Student: An arginine juts from a helix of the target, an FCD domain-containing protein, and meets both a tryptophan and an aspartate of an antibody Fv.

The target is: MNAQAMLGVIHAQELLMVSLIRAMPPDDRRKVADEFQQQVELAEAPHLSSGHDREVADAFRAHIRKLSILLASLS

The starting Fv is: VH: QVQLVQSGGGLVKPGGSLRLSCAASGFTSSFYWWSWIRQAPGKGLEWVSDIDGDGSYTEYADFVKGRLTISRDNVKNSMYLHMNSLRVEDTAVYYCARFLTTDFVWGQGTLVTVSA VL: EIVMTQSPGTLSLSPGETATLSCRASQMGIYSLMAWYQQRRGQAPRLLIYGPSNRATDTPDRFRGSGSGTDFILTISRLEPEDFAVYYCQYISDTLQTFGQGTKLEIK

Predicted complex (target, then binder):
Amino acid sequence: MNAQAMLGVIHAQELLMVSLIRAMPPDDRRKVADEFQQQVELAEAPHLSSGHDREVADAFRAHIRKLSILLASLS
Amino acid sequence: QVQLVQSGGGLVKPGGSLRLSCAASGFTSSFYWWSWIRQAPGKGLEWVSDIDGDGSYTEYADFVKGRLTISRDNVKNSMYLHMNSLRVEDTAVYYCARFLTTDFVWGQGTLVTVSA
Amino acid sequence: EIVMTQSPGTLSLSPGETATLSCRASQMGIYSLMAWYQQRRGQAPRLLIYGPSNRATDTPDRFRGSGSGTDFILTISRLEPEDFAVYYCQYISDTLQTFGQGTKLEIK
């Protein structure tokens, strides 16, 4: 699967995620955002930080930032 | 509650250099994004720069023009703003901030005065 | 380029009244959000609202955020003396941040 096809898959899954969150009551949306915050604080970048797959760790952090902003924006 | 403790400001002549420091009082995950925001006397807030928690990704406002550099020290849980070729218009209170999803924290501010 | 336009520039009211502050973003992407800050004289900015309507920790319930698309409103009911301050809206994205010019809420 090439990078463009992978972007398509990611965008389709984002659509589903936004749809699920928007179907929730506002209080539940806040709980999801809070839970994501807690899970991210417990997470480590993929256990490749000492190795040659730095690109994977960087992409993971960059996408966590995007998801953090998206969740905060959906209330 | 994590607090951001700032230091390193002061008075400097035009063309001079300073390093601003921002240290977290407790553990901060490498997933937090850190920012510098400044405010000139009597003026509004102006974003300066962002850095991710491990220092691998940085962004700068256009007005920085290579004069200001942001960096991290994850061992010291600290962020720095390296300021070079300072101009009178860089006179401002500089705030550090960090954020993730629902957690936003600001430092108390550090005054930088650039004056002949 | 993202431009945040706040209005009015200055709002003069008395304690007990309701303040309505506006912020318009020139555009809003999917990975962007708005925040509202209060800054009292001589103090650091304090987060009030993030997203269109979520109150930050310790934000009194008389502060309400609302908005959709590119238009956002901060409503402050039953103004108290400590509410007379400058208010900033902030645009946050994965690549940049920018602030509005501020609205000064002053006592009539």
């Amino acid at each position: 699967m090439n990078a463009q096809a992978m972007l398509g898959v990611i965008h389709a899954q984002e659509l589903l995620m936004v749809s699920l969150i928007r179907a929730m009551p506002p209080d539940d949306r806040r709980k999801v955002a809070d839970e994501f915050q807690q899970q991210v604080e417990l997470a480590e970048a993929p256990h490749l930080s000492s190795g040659h797959d730095r690109e994977v760790a960087d992409a993971f952090r960059a996408h966590i930032r995007k998801l953090s902003i998206l969740l905060a924006s959906l209330s | 509650q994590v607090q951001l403790v700032q230091s390193g400001g002061g008075l400097v002549k035009p063309g001079g250099s300073l390093r601003l420091s921002c240290a977290a009082s407790g553990f901060t995950s490498s997933f937090y994004w850190w920012s510098w925001i400044r405010q000139a006397p009597g003026k509004g807030l102006e974003w300066v720069s962002d850095i991710d928690g491990d220092g691998s990704y940085t962004e700068y406002a256009d007005f920085v023009k290579g004069r200001l550099t942001i960096s991290r020290d994850n061992v010291k849980n600290s962020m720095y703003l390296h300021m070079n070729s300072l101009r009178v218009e860089d006179t401002a209170v500089y705030y550090c901030a960090r954020f993730l999803t629902t957690d936003f924290v600001w430092g108390q501010g550090t005054l930088v005065t650039v004056s002949a | 380029e993202i431009v945040m336009t706040q209005s009015p520039g200055t709002l003069s009211l008395s304690p007990g009244e309701t303040a309505t502050l506006s912020c318009r973003a020139s555009q809003m992407g999917i990975y962007s959000l708005m925040a509202w800050y209060q800054q009292r004289r001589g103090q650091a900015p304090r987060l009030l609202i993030y997203g269109p309507s979520n109150r930050a920790t310790d934000t009194p319930d008389r502060f309400r955020g609302s908005g959709s698309g590119t238009d956002f409103i901060l409503t402050i009911s039953r103004l108290e003396p400590e509410d007379f301050a400058v208010y900033y809206c902030q645009y946050i994205s994965d690549t940049l941040q920018t602030f509005g010019q501020g609205t000064k809420l002053e006592i009539k």

How do they fit together?

Tutor: That arginine, R65, lies against VH W33 and forms a salt bridge with VH D50. Nearby, VH F31 covers a largely hydrophobic patch, while VL sits further along the helix. Binder residues always carry VH or VL here, and the rest are the target's. Numbering is sequential along each chain. All structures and substitution effects are inferred from computational predictions, not measured.

Student: Would VH Y57L, VH T101Y and VL Y31W hurt the binder's grip?

Tutor: No, they are predicted to improve it, and this candidate becomes the template. VH L57 reaches D58 and A62, where tyrosine had no stable contact. VL W31 keeps K66 and L70 and trades a hydrogen bond to E14 for packing. VH Y101 keeps Q37 but loses A33 and the hydrogen bond to S68, so gains elsewhere may outweigh a cost there.

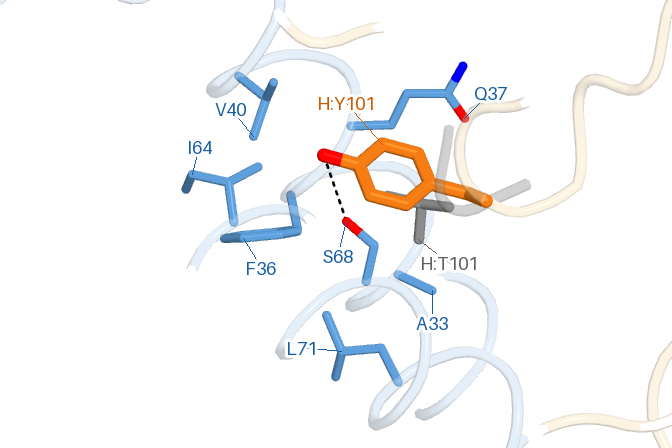
VH T101Y is shown near target A33, Q37 and S68, with the old side chain gray, the new orange and target residues blue. Here and below, any dashes link polar atoms that lie close in one sampled model; the discussion ignores those that don't recur across predictions.

Student: Do VH D52L, VL W31F and VL S93N sacrifice binding strength?

Tutor: Yes, predicted strength falls. VL F31 keeps the same partners and VL N93 adds a backbone hydrogen bond to R65, but VH L52 merely rests against R61, where aspartate formed a salt bridge. The missing charge is a plausible cause.

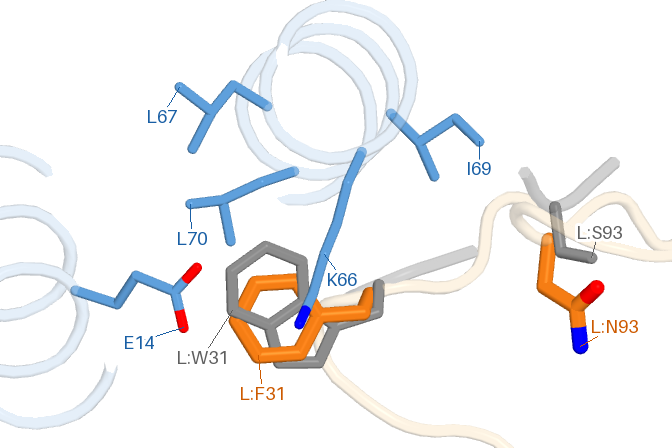
VL W31F and VL S93N appear with target E14, K66, I69 and L70.

Student: How does VH Y101V with VL S32A stack up against the template?

Tutor: Roughly level in the predictions, so neither is kept. The compact valine touches A33, F36 and S68 as well as Q37, while VL A32 only grazes I69 and S73, as serine did. Extra contacts need not bring an advantage.

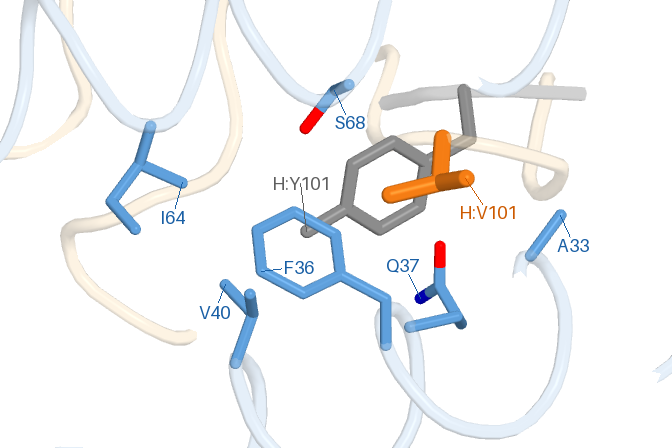
VH Y101V sits beside target A33, F36, Q37 and S68.

Student: Is it fair to say that VH W33Q, VH S56H and VH Y101M outperform the template?

Tutor: No, the candidate is predicted to underperform. VH H56 hydrogen-bonds to D58 and VH M101 adds A33 and S68. VH Q33 still touches R65, but the salt bridges from VH D50 to R65 and VH D52 to R61 disappear. Perhaps the broad tryptophan ring helps organize those pairs.

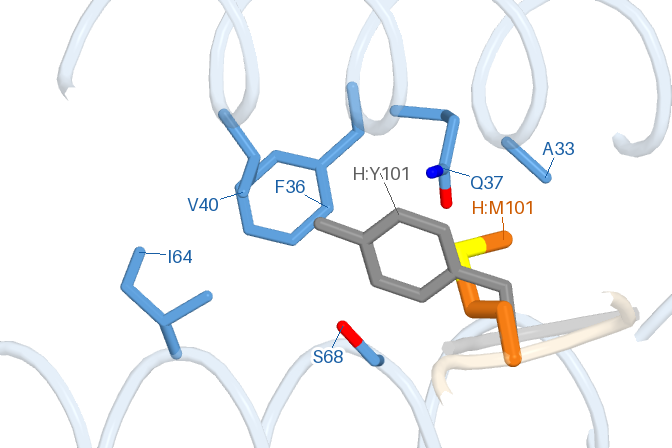
VH Y101M lies near target A33, Q37 and S68.

Student: With VH T102R, VL G29D and VL L33Y, does the binder hold on any differently?

Tutor: Yes, it is expected to hold better, and this becomes the template. VH R102 forms a salt bridge with D34, where threonine only brushed Q37. VL Y33 spreads across I69, A72 and S73, whereas leucine met only A72. VH Y101 also gains a hydrogen bond to D34. VL D29 hardly reaches S73, so the charge pair and wider ring seem likelier contributors.

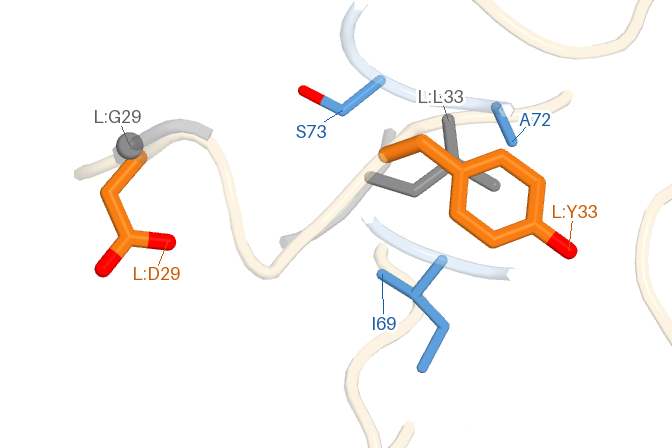
VL L33Y and VL G29D appear with target I69, A72 and S73.

Student: Would VH F31Y, VH Y32M and VH G53T loosen the grip?

Tutor: Yes, modelled binding weakens. VH M32 lacks tyrosine's hydroxyl and loses the hydrogen bonds to Q37 and E41. VH Y31 keeps V40, R61 and I64 but leaves A43, E44 and F60, and VH T53 just skims R61. Either aromatic's replacement could be responsible.

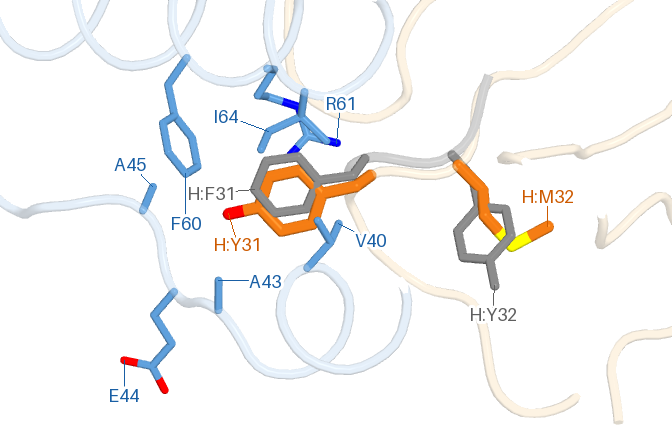
VH F31Y and VH Y32M are drawn with target V40, F60, R61 and I64.

Student: Do VH Y32L, VH D52E and VH Y101F cost any strength?

Tutor: Yes, computed strength drops. Each removes polar bonding: VH L32 loses Q37 and E41, VH F101 has no hydroxyl for D34, and VH E52 loses the R61 salt bridge. Glutamate keeps the charge, so that bridge seems to depend on length too.

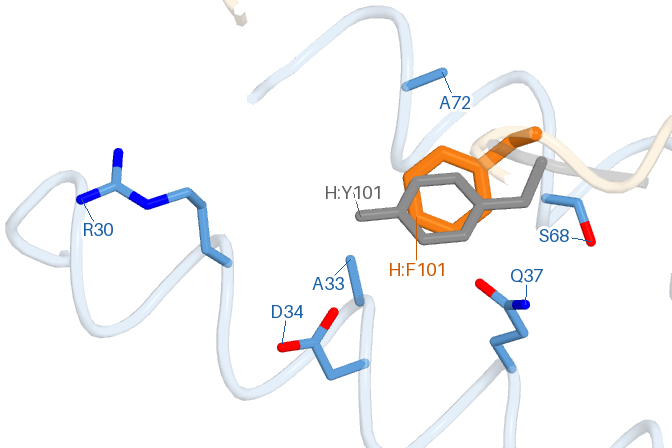
VH Y101F is shown among target A33, D34, Q37 and A72.

Student: Where do VH S56F, VL D29E and VL Y50L stand against the template?

Tutor: Far behind on predicted binding. VH F56 gives up serine's hydrogen bonds to D58 and R61 to lean on target R54. VL E29 stays marginal, and VL L50, in the framework, loses a faint touch on R30. Hydrogen bonds to Q37 and D34 also vanish, suggesting a wider disturbance.

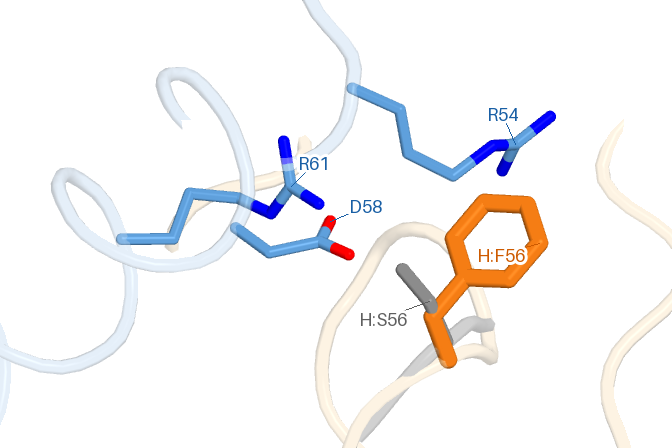
VH S56F sits near target R54, D58 and R61.

Student: Can we say that VH S30P, VH G53V and VH R102Y beat the template?

Tutor: No, they are predicted to fall far short. Proline forfeits serine's hydrogen bonds to E44, and neutral VH Y102 cannot form the D34 salt bridge. VH V53 now presses on R61, possibly explaining why that arginine's bridge to VH D52 breaks.

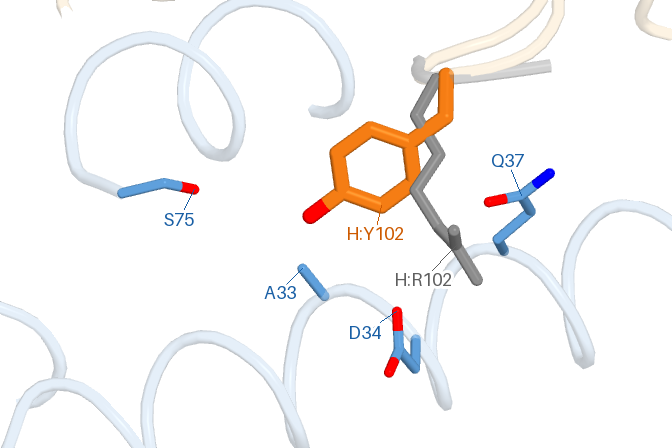
VH R102Y appears beside target A33, D34, Q37 and S75.

Student: If we swap in VH F31Y and VH W34Y, does the hold change?

Tutor: Yes, the modelled hold improves, and both join the template. VH Y31 covers V40, A43, F60, R61 and I64, as phenylalanine did, but not E44. Neither residue at VH 34 makes steady target contact. VL D94 gains a backbone hydrogen bond to R65, while VH Y32 loses its bond to Q37. These contacts don't explain the gain, but VH F31Y is evidently tolerable in this company.

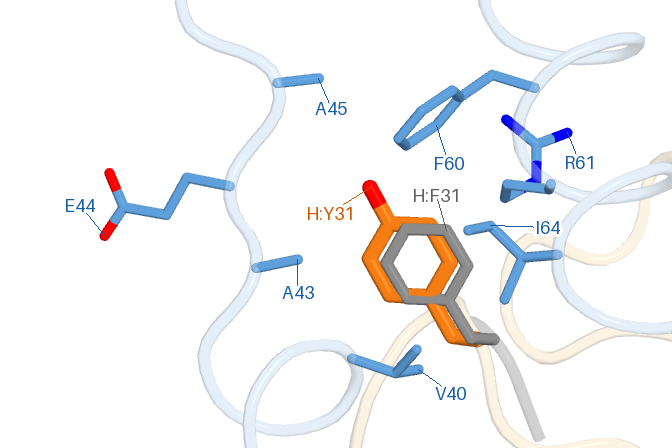
VH F31Y lies by target V40, A43, F60, R61 and I64.

Student: Would VH Y31F, VH Y101V and VL W31F hurt the grip?

Tutor: Yes, binding is expected to weaken. VH F31 regains E44, but VL F31 loses E14, and VH V101 abandons A33, D34 and A72 for F36 and S68. Valine may cost more now than earlier, when the tyrosine it replaced had no hydrogen bond to D34.

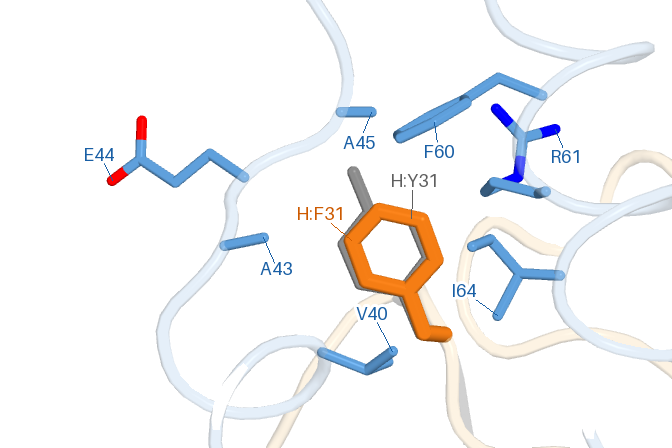
VH Y31F is drawn with target V40, A43, E44, F60 and I64.

Student: Is strength sacrificed with VH D54L, VL W31K and VL S32L?

Tutor: Yes, predicted strength falls sharply. VH L54 removes a like-charge approach to D58, but also a salt bridge to R61. VL K31 pairs with E14 yet stops packing against K66, and backbone hydrogen bonds from VL 30 and VL 32 to S73 are lost. New charge pairing apparently cannot cover those losses.

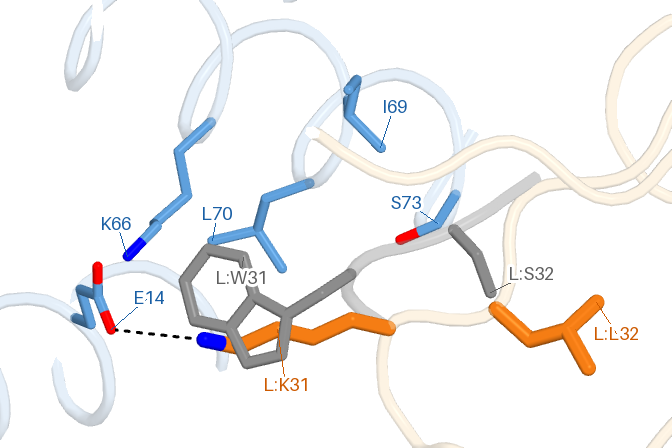
VL W31K and VL S32L appear with target E14, K66, L70 and S73.

Student: How does VH D52L with VH F99Y compare with the template?

Tutor: It is computed to trail by a wide margin. VH Y99 gains a hydrogen bond to R65, which phenylalanine scarcely reached, while leucine again removes a salt bridge to R61. That repetition points toward the aspartate, though the added hydroxyl could carry its own cost.

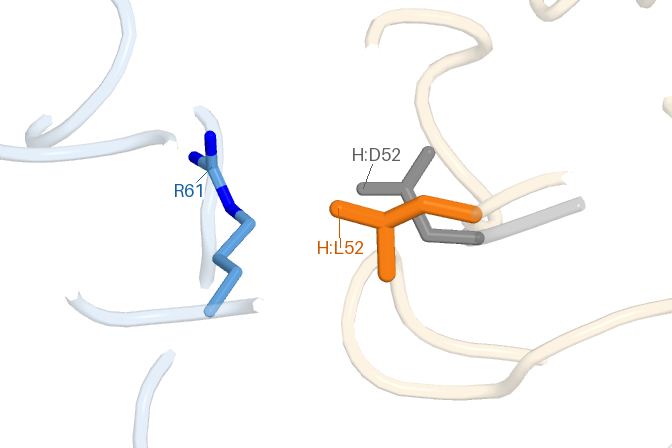
VH D52L is shown next to target R61.

Student: Is it accurate to say that VH F27Y, VH Y31G and VH F99P outperform the template?

Tutor: No, modelled binding is far poorer. VH Y27 retains E41, but glycine leaves the patch around V40, F60 and I64 almost bare. VH P99 loses a slight touch on R65 and may also distort its loop.

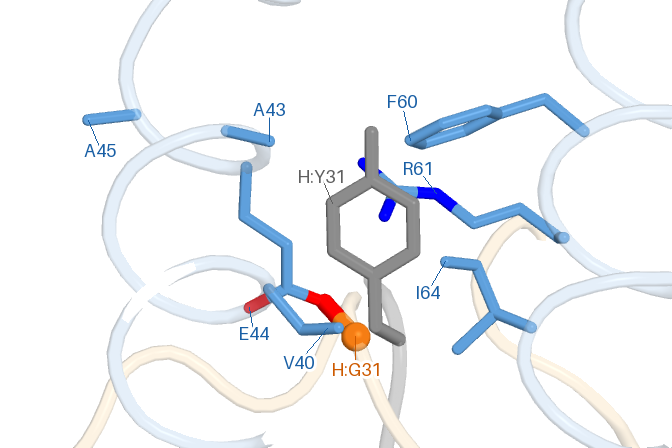
VH Y31G sits by target V40, A43, F60 and I64.

Student: Do VH D52W, VL I30F and VL Y33K change how the binder holds on?

Tutor: Yes, it is predicted to hold far less well. No reliable bound arrangement emerges, so the new contacts are unknown. The replaced residues supplied a salt bridge to R61 and packing along I69, L70, A72 and L74, a nonpolar stretch that probably suits lysine poorly.

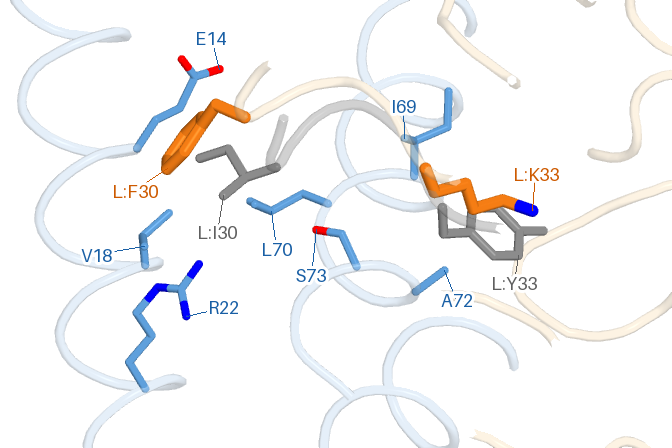
VL I30F and VL Y33K are drawn with target I69, L70, A72 and S73.

Student: Would VH S56V and VL D94F weaken the grip?

Tutor: Yes, the computed grip weakens. VH V56, like serine, only brushes D58 and R61. VL F94 keeps the backbone hydrogen bond to R65 and adds packing against A62, R65 and K66, while contacts elsewhere with D58 and R30 slip. The contacts offer no clear explanation.

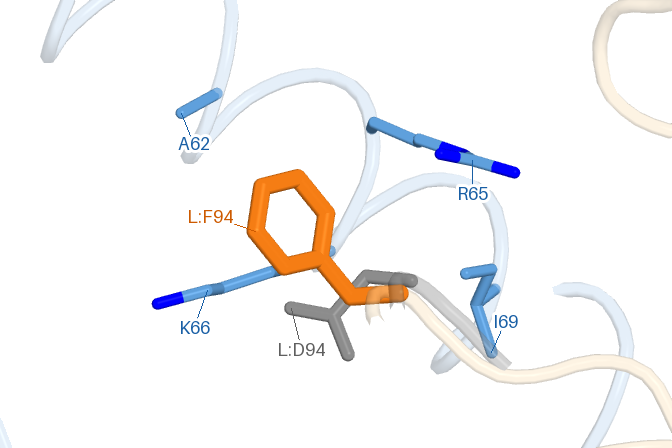
VL D94F lies near target A62, R65 and K66.

Student: Do VH L57R and VL W31F give up binding strength?

Tutor: Yes, a great deal, by prediction. VH R57 keeps A62 but loses D58 instead of pairing with it, perhaps because nearby R61 repels it. The smaller VL F31 loses E14, and the backbone bond from VL D94 to R65 goes too.

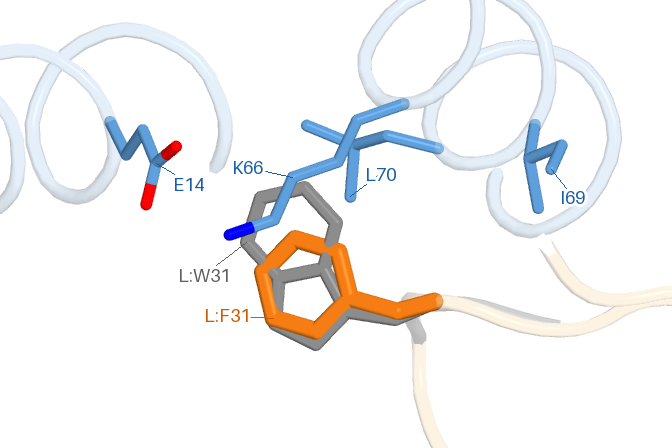
VL W31F appears beside target E14, K66 and L70.

Student: Which design comes out best overall?

Tutor: The template carrying VH F31Y, VH W34Y, VH Y57L, VH T101Y, VH T102R, VL G29D, VL Y31W and VL L33Y. It is predicted to bind far better than the start, with moderate confidence in its interface.

Its sequence is: VH: QVQLVQSGGGLVKPGGSLRLSCAASGFTSSYYWYSWIRQAPGKGLEWVSDIDGDGSLTEYADFVKGRLTISRDNVKNSMYLHMNSLRVEDTAVYYCARFLYRDFVWGQGTLVTVSA VL: EIVMTQSPGTLSLSPGETATLSCRASQMDIWSYMAWYQQRRGQAPRLLIYGPSNRATDTPDRFRGSGSGTDFILTISRLEPEDFAVYYCQYISDTLQTFGQGTKLEIK

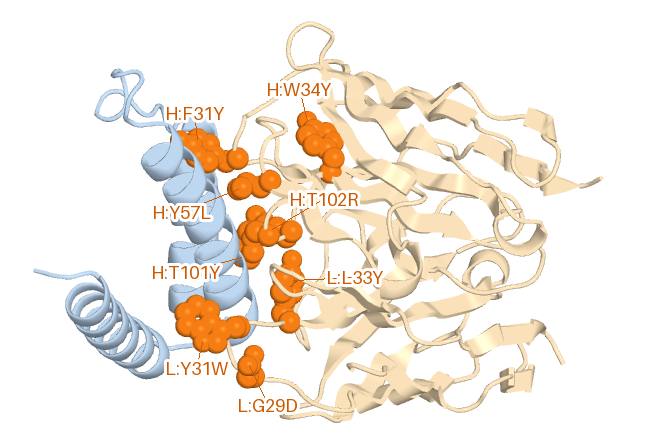
The final complex shows the target in pale blue and the binder in pale orange, with side chains that differ from the start as orange spheres.

Student: So what does this target want from a binder?

Tutor: Substitutions always come in groups here, so individual roles remain inferences. The predictions favor matched charges: aspartates at VH 52 and VH 54 for R61, VH D50 beside VH W33 for R65, and arginine at VH 102 for D34. They favor tyrosine hydroxyls at VH 32 for E41 and at VH 101 for D34. For packing, they favor an aromatic ring at VH 31 over V40, F60 and I64, leucine at VH 57, tryptophan at VL 31 across E14, K66 and L70, and tyrosine at VL 33 along I69, A72 and S73.

They disfavor candidates that strip away those charges or hydroxyls, shrink those rings, put proline in the VH loops, or place positive side chains at VH 57, VL 31 or VL 33, even when new contacts appear in exchange.